Scientist: The target is the addiction module toxin RelE from the Parcubacteria group: MRKIFPTGTFCRDVKRIVRRKRDISALYEIIEYLRIGKDIRLTSRPHKLQGKYEGCWECHIESDWILVWEYEDGGIVLARTGSHADLFE

The starting antibody Fv, numbered sequentially along each chain, is: VH: EVQLVQSGAEVKKPGESLRISCKGSGYDFTRKYISWVRQMPGKGLEWMGRIYPGNSDTNYSPSFQGHVTLSADKSISTAYLQWSSLKASDTAIYYCARSFRYIPGLFLSWGQGTLVTVSS VL: DIQMTQSPSSLSASVGDRVTITCRASQSEGNPLNWYQQKPGKAPKLLIYAATFLASGVPSRFSGRLSGTDFTLTISSLQPEDFATYYCQQSYNNIVTFGQGTKVEIK

Here is the predicted structure of the unmutated complex.
């Protein structure tokens, strides 16, 4: 099982998602799968990012809702979550 | 195994220059921050600043801006803390600490410390 | 500027006691608070990160809690190896600030 390291920005992103009344349990389910090493390829289509987030991974939680993370020191750094517009625009 | 190994203790006189080192191993040195933390005798911890060796991006605590210089030589995985002119008030233990690039304020691993004694 | 008010500055306790250390942050927008343990002559060691997460190898008797801007570190049953100085720490706007420390001594 991996250690989870949320960034300050990730925590603020989560607060925004909660204010927008989205079901945060969907996010926590995917984070739990990452923590225990469960395969998410069929449900969330994970892939590596280029450019600004080089070295990070992205997956889809729901429509227009993504999670960005990085593997470091055998753990997981949770970088960002939210809509594409929130994260990249 | 992640290790941060610091240079040995120093005994100096006021006005002398000094550079102490922190050598990182067991990880990609260019993709983690190195911070420096001062601890004066009998006192608490004070953050001095940090450097990202990958691009030499440097941030100083306002209390230390202009008083010390942070640098790194990524070819030998070593970070440096440097004074151009030491004062007796610089007597302290100095620690280096390693952080993730996205959480630069989380000190995951620490060096053993370097005692710097400045006296006439 | 972040100000960290850590209390108490020192305490005396016996093995088996429940110990609580409080850190109050002056800014609600700071990054998650961390806790470090430092034994005499040793480098600090990370105990708790992001207010509530245990670092690797930290015993489950340590816990962290957040209520507003009040952060607490609790040792549920103090052990001989827990006599040390404890520091809270937060960052905001690229500045890192430590609390002044709490020395936990044997009674």

Structures and binding effects here are model predictions, so experiments might show otherwise.

Heavy Phe100 in CDR-H3 rests against target Phe5, Glu72, Asp73 and Val77. Light framework Tyr49 contacts target Phe5 and hydrogen-bonds to the Ile4 backbone. Could heavy p.Phe100Tyr with light p.Tyr49Met weaken the interaction?

Colleague: Yes, it likely weakens it greatly. No reliable pose emerges. Both edits disturb rings beside target Phe5, so either could be responsible.

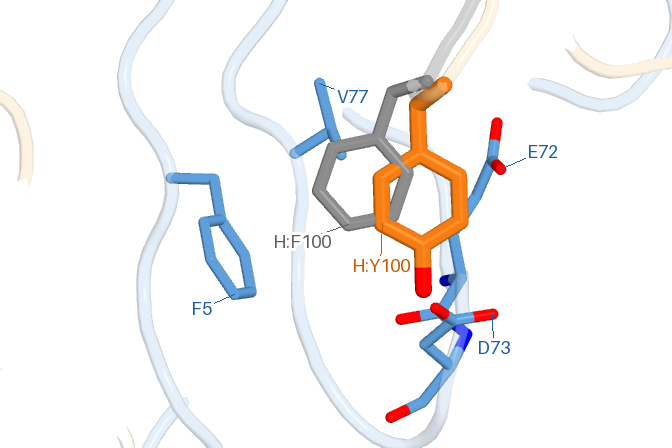
Heavy p.Phe100Tyr overlaid on the parent's pose near target Phe5, Glu72, Asp73 and Val77, with old side chains gray, new orange and target residues blue. Here and below, any dashes link polar atoms that lie close in one sampled model; the text counts only contacts that most of the models share.

Scientist: Heavy Lys32 forms a salt bridge with target Glu72, while light Asn31 grazes target Gly8 and Arg12. I'm curious whether heavy p.Lys32Asn with light p.Asn31Tyr binds more firmly.

Colleague: Yes, far more firmly in the prediction, making this the parent for further edits. Heavy Asn32 hydrogen-bonds to target Glu72, light Tyr31 skims target Arg12, and heavy Leu108 gains target Phe5. A neutral partner may suffice for that glutamate, but neither edit is isolated.

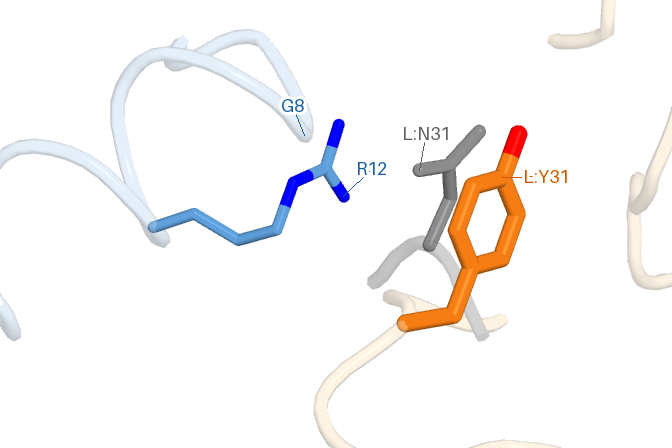
Light p.Asn31Tyr beside target Gly8 and Arg12.

Scientist: Light Gly30 has no consistent contact. Would heavy p.Phe100Glu, at the ring against target Phe5 and Val77, be worth keeping with light p.Gly30Ser?

Colleague: No, predicted binding declines sharply, with no dependable pose. Glutamate probably suffers beside hydrophobic side chains and the acidic target Glu72 and Asp73.

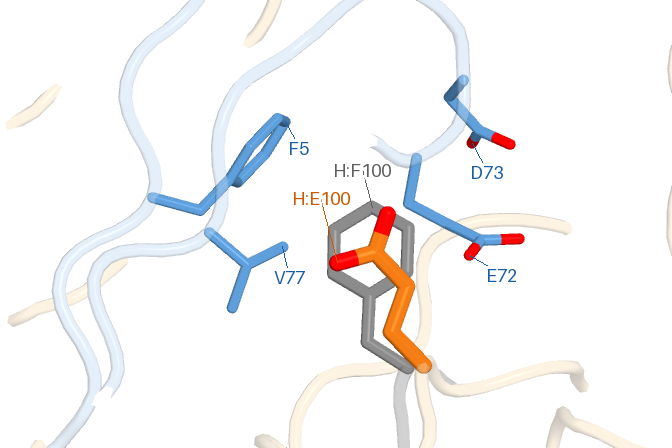
Heavy p.Phe100Glu overlaid on the parent's pose near target Phe5, Glu72, Asp73 and Val77.

Scientist: Tell me what heavy p.Phe100Tyr with light p.Tyr49Val, replacing both rings against target Phe5, does to affinity.

Colleague: It lowers predicted affinity greatly and leaves the pose uncertain. The added hydroxyl may fit poorly, or valine may be too short to reach.

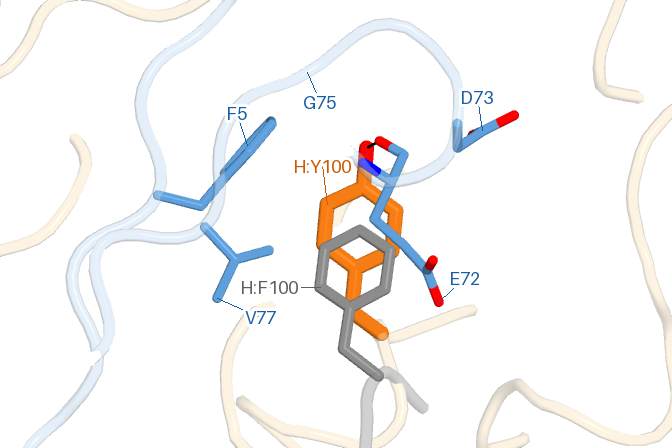
Heavy p.Phe100Tyr near target Phe5, Glu72, Asp73 and Val77.

Scientist: Heavy Tyr102 lies against target Cys56 and Glu70. Could heavy p.Tyr102Gly with light p.Tyr49Arg, at the contact with target Ile4 and Phe5, weaken binding?

Colleague: Yes, it likely does. Light Arg49 preserves both interactions, but heavy Gly102 only brushes target Thr7 and Gly8. Heavy Leu108, light Phe53 and light Leu54 lose their contacts. Removing the ring plausibly leaves a gap and loosens CDR-H3.

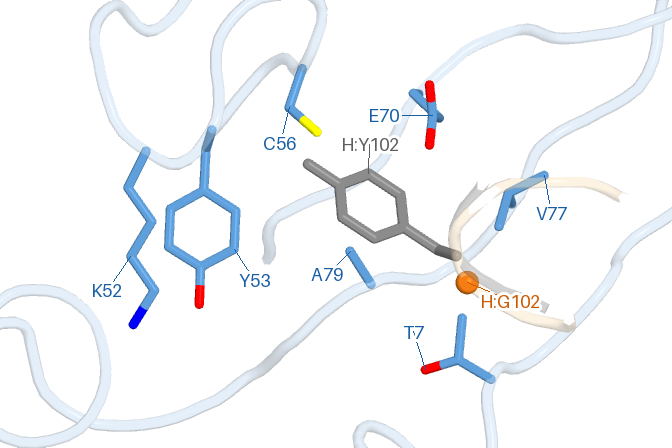
Heavy p.Tyr102Gly near target Thr7, Cys56 and Glu70.

Scientist: Heavy Arg98 pairs with target Asp73. I wonder whether heavy p.Arg98Phe/p.Tyr102Ile, also replacing the ring on target Cys56 and Glu70, holds more firmly than the parent.

Colleague: No, much less firmly, the prediction says, offering no trustworthy pose. Phenylalanine cannot form the salt bridge, and isoleucine may cover less surface.

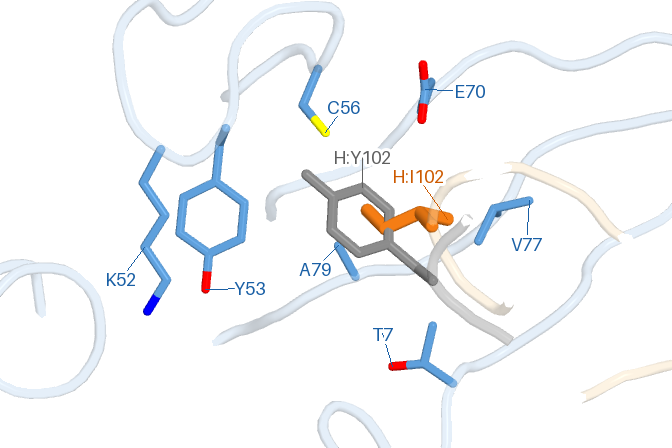
Heavy p.Tyr102Ile near target Cys56, Glu70 and Val77.

Scientist: In CDR-L2, light Phe53 sits on target Pro6 and light Ser56 grazes target Lys3. Would light p.Phe53Arg/p.Ser56Asp be worth keeping?

Colleague: Not especially; predicted binding barely changes, so the parent stays. Light Arg53 still meets target Pro6, light Asp56 forms a salt bridge with target Lys3, and heavy Tyr102 gains target Ala79. If that bridge is exposed, water may blunt its value.

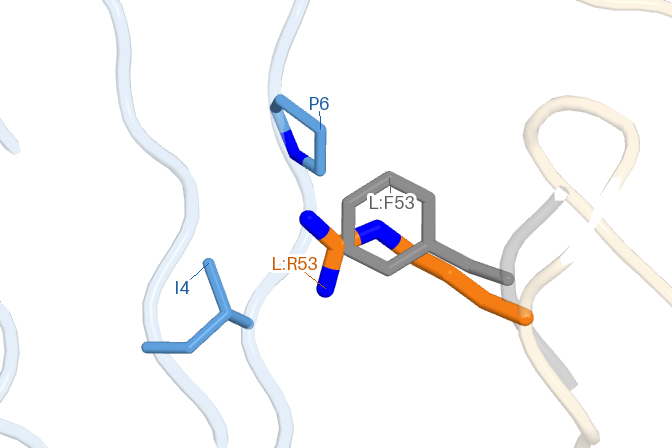
Light p.Phe53Arg near target Ile4 and Pro6.

Scientist: Heavy Arg101 pairs with target Glu70 and hydrogen-bonds to the Glu54 backbone. What does heavy p.Phe100Ser/p.Arg101Ala, which also replaces the ring on target Phe5, do to affinity?

Colleague: It should lower it drastically. No credible pose remains, presumably because these small side chains supply neither the packing nor the charge.

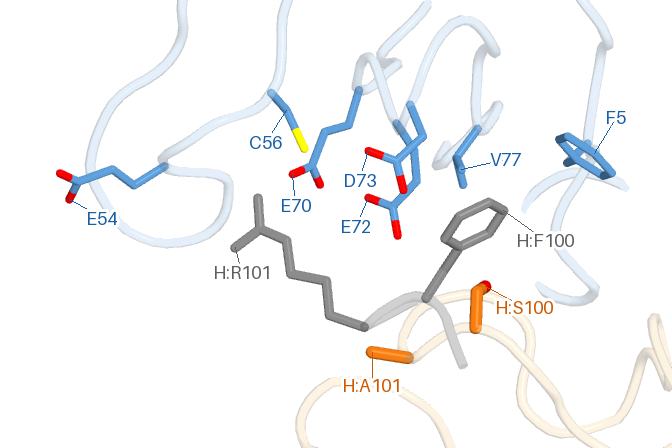
Heavy p.Phe100Ser/p.Arg101Ala near target Phe5, Glu54, Glu70 and Val77.

Scientist: Light Ala50 skims target Pro6, where light Phe53 rests. Could light p.Ala50Asp/p.Phe53Lys weaken the interaction?

Colleague: Unlikely; it should stay similar, and the parent stands. Both positions keep their contacts, while heavy Tyr102 adds target Val77 and Ala79. Like arginine, lysine has a hydrocarbon stem that can apparently replace the ring against proline.

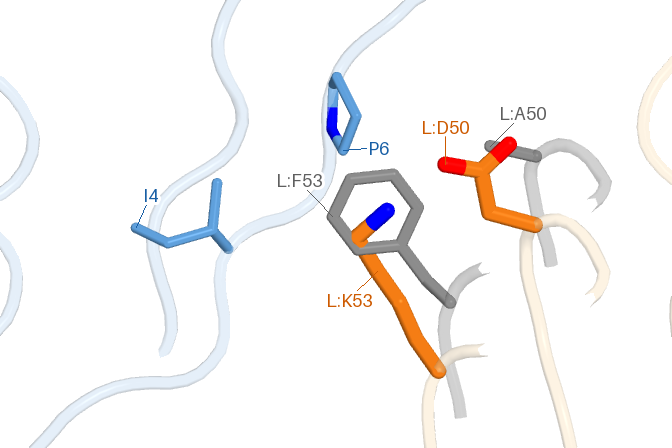
Light p.Ala50Asp/p.Phe53Lys near target Ile4 and Pro6.

Scientist: I'm curious whether heavy p.Arg98Trp/p.Phe100Glu, replacing the bridge to target Asp73 and the ring on target Phe5, binds more firmly.

Colleague: No, it is predicted to bind far less firmly, without a settled pose. Removing a positive charge and adding a negative one probably suits this acidic patch badly.

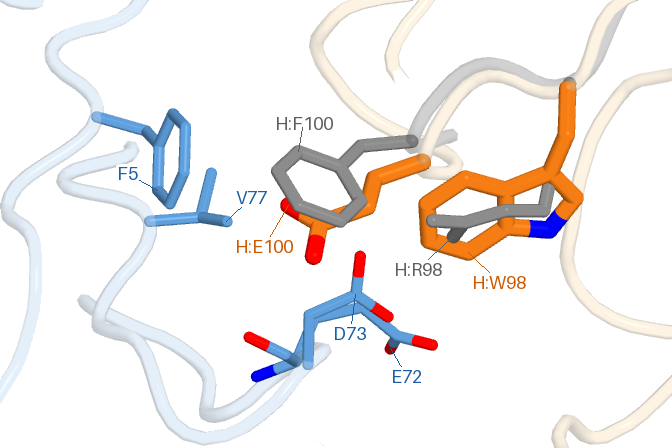
Heavy p.Arg98Trp/p.Phe100Glu overlaid on the parent's pose near target Phe5, Glu72 and Asp73.

Scientist: Light Pro32 makes no lasting contact, while light Tyr49 engages target Ile4 and Phe5. Would light p.Pro32Phe/p.Tyr49Phe be worth adopting?

Colleague: No, modelled binding declines. Light Phe32 reaches target Gly8, light Tyr31 gains target Cys11, and heavy Tyr102 gains target Ala79. Light Phe49 contacts target Lys3 and Phe5 but lacks the hydrogen bond to Ile4, and light Phe53 leaves target Pro6. Those losses may outweigh the added packing.

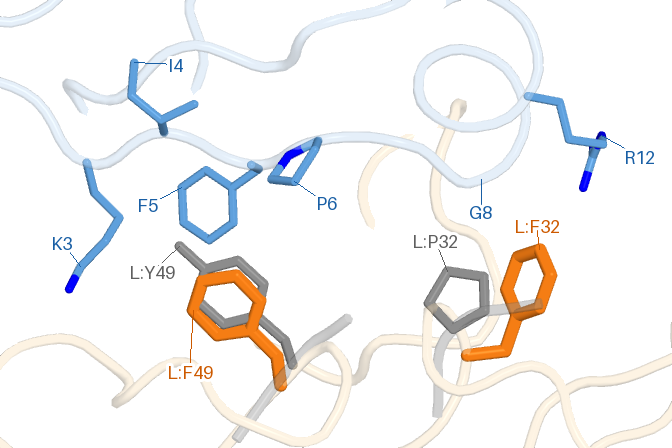
Light p.Pro32Phe/p.Tyr49Phe near target Lys3, Ile4, Phe5 and Gly8.

Scientist: Tell me what heavy p.Arg101Leu with light p.Tyr49Phe does, at the positions bonded to target Glu54, Glu70 and Ile4.

Colleague: Expected affinity plunges, and the pose is unresolved. Neither new side chain can hydrogen-bond. The drop exceeds the previous design's, hinting that heavy Arg101 matters.

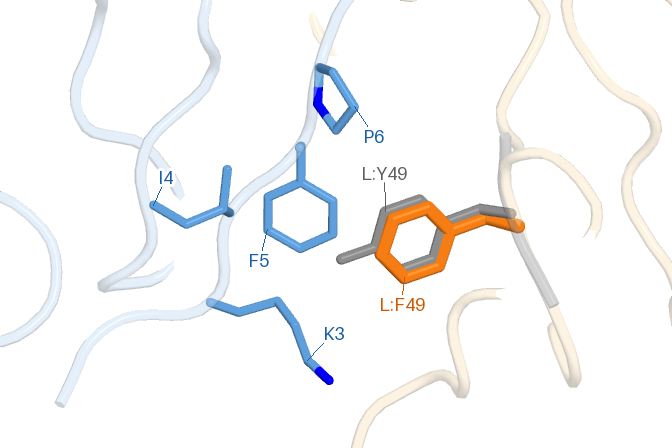
Light p.Tyr49Phe near target Lys3, Ile4, Phe5 and Pro6.

Scientist: Heavy Ile103 contacts target Phe5, Thr7 and Val77, and heavy Leu108 also meets Phe5. Could heavy p.Ile103Leu/p.Leu108Thr weaken binding?

Colleague: Unlikely; it should strengthen it, and this becomes the parent. Heavy Leu103 retains target Thr7, and heavy Thr108 brushes target Asp73. Heavy Arg98 adds a salt bridge to target Glu72, and heavy Tyr102 gains target Ala79. The edited residues touch less, so the benefit may come from CDR-H3 settling differently.

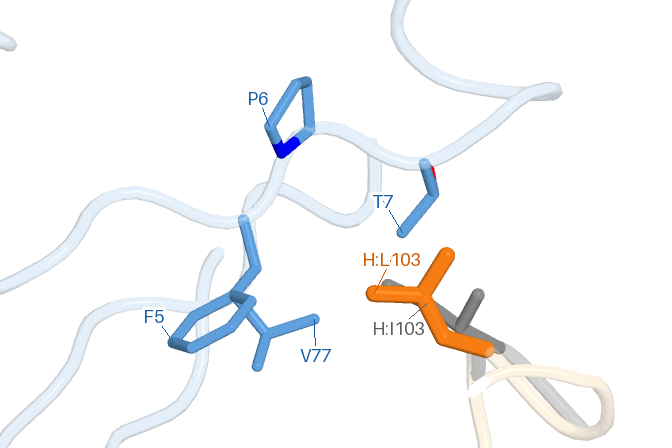
Heavy p.Ile103Leu near target Phe5, Thr7 and Val77.

Scientist: Heavy Arg98 now bridges target Glu72 and Asp73, and light Tyr49 bonds to target Ile4. Does heavy p.Arg98Gln with light p.Tyr49Phe hold more firmly?

Colleague: No, far less firmly by prediction, with no convincing pose. Even polar glutamine may be a poor substitute for the charge, though the missing hydroxyl could contribute.

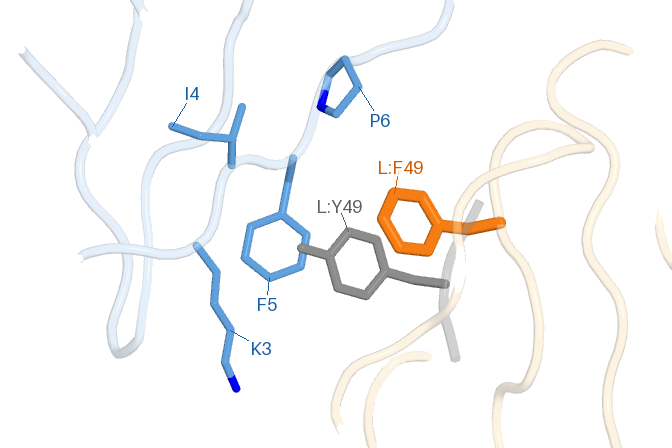
Light p.Tyr49Phe beside target Lys3, Ile4, Phe5 and Pro6.

Scientist: Neither light Gly30 nor light Pro32 touches the target consistently. Would light p.Gly30Ser/p.Pro32Ser be worth keeping?

Colleague: Yes, predicted binding improves, giving a new parent. Neither serine makes a stable contact, but light Tyr31 between them now lies against target Thr7, Gly8 and Cys11. Replacing flexible glycine and rigid proline probably reshapes CDR-L1. This also points to heavy Glu100 as the trouble when light Ser30 appeared earlier.

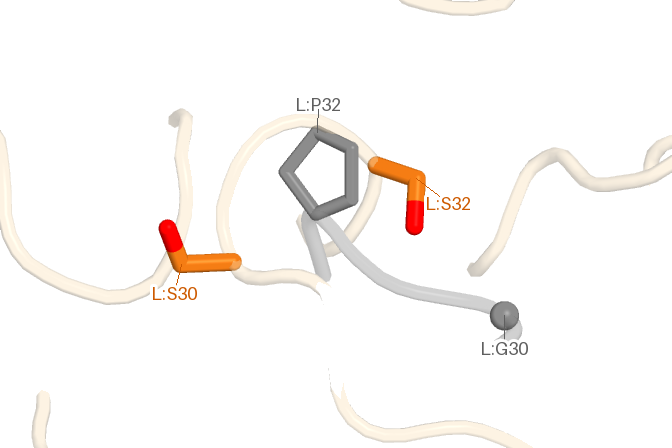
Light p.Gly30Ser/p.Pro32Ser with the old binder overlaid on the new pose and no target residue close enough to draw.

Scientist: Heavy Asn32 hydrogen-bonds to target Glu72, and light Ala55 skims target Lys3. What does heavy p.Asn32Tyr with light p.Ala55Trp do to affinity?

Colleague: It lowers predicted affinity steeply, and no reliable pose forms. Either bulky ring might crowd the interface.

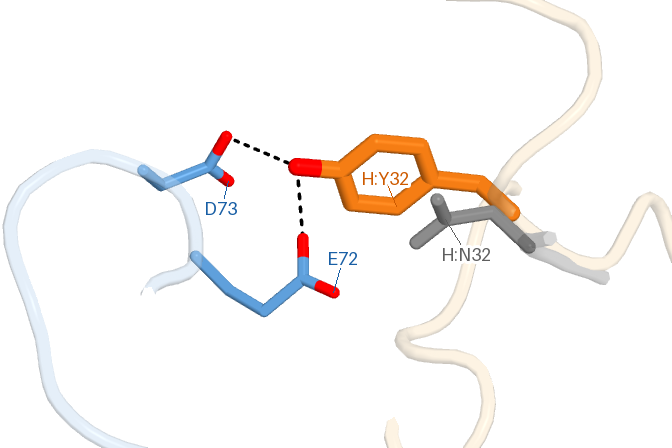
Heavy p.Asn32Tyr near target Glu72 and Asp73.

Scientist: Light Glu29 grazes target Lys15. Light Tyr31 covers target Thr7, Gly8 and Cys11 and hydrogen-bonds to Arg12. Could light p.Glu29Asp/p.Tyr31Asn weaken the interaction?

Colleague: Unlikely; it should stay similar, so the parent is retained. Light Asp29 brushes target Arg12, and light Asn31 keeps only target Thr7 and Gly8. The contacts don't explain why so little changes, but the tyrosine seems dispensable here.

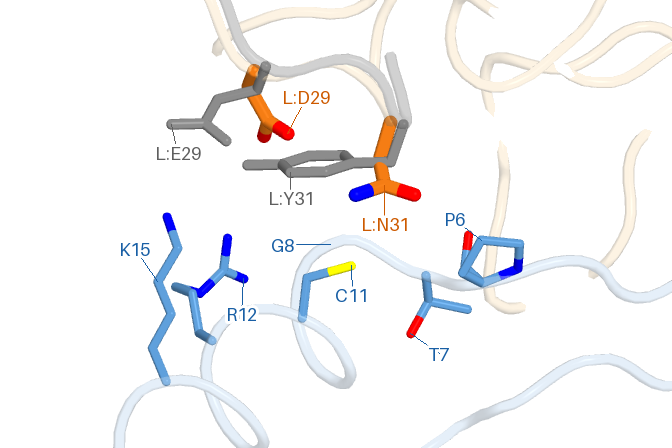
Light p.Glu29Asp/p.Tyr31Asn near target Thr7, Gly8, Cys11, Arg12 and Lys15.

Scientist: Which design is best overall?

Colleague: The one with heavy p.Lys32Asn/p.Ile103Leu/p.Leu108Thr and light p.Gly30Ser/p.Asn31Tyr/p.Pro32Ser, predicted to bind far better than the start: VH: EVQLVQSGAEVKKPGESLRISCKGSGYDFTRNYISWVRQMPGKGLEWMGRIYPGNSDTNYSPSFQGHVTLSADKSISTAYLQWSSLKASDTAIYYCARSFRYLPGLFTSWGQGTLVTVSS VL: DIQMTQSPSSLSASVGDRVTITCRASQSESYSLNWYQQKPGKAPKLLIYAATFLASGVPSRFSGRLSGTDFTLTISSLQPEDFATYYCQQSYNNIVTFGQGTKVEIK

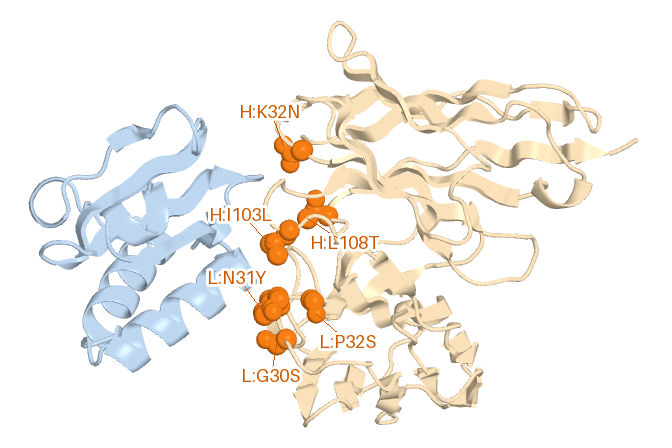
The final complex, with the target pale blue, the binder pale orange and side chains that differ from the start as orange spheres.

Scientist: What does this target want from a binder?

Colleague: The predictions favor hydrophobic cover around target Phe5 from heavy Phe100, Leu103 and Leu106, with heavy Tyr102 spanning target Cys56, Glu70, Val77 and Ala79. They favor positive partners for the target's acids, heavy Arg98 for Glu72 and Asp73 and heavy Arg101 for Glu70, alongside a small polar residue at heavy 32. Light Tyr49 supplies both packing and a hydrogen bond to the target's Ile4 backbone. Light 53 accepts a ring or a long basic side chain, and serines at light 30 and 32 appear to help position their loop.

They disfavor replacing heavy Arg98, Phe100, Arg101, Tyr102 or light Tyr49, putting acid beside target Glu72 and Asp73, and adding large rings at heavy 32 and light 55 together. Since every design pairs two edits, each residue's individual role remains an inference.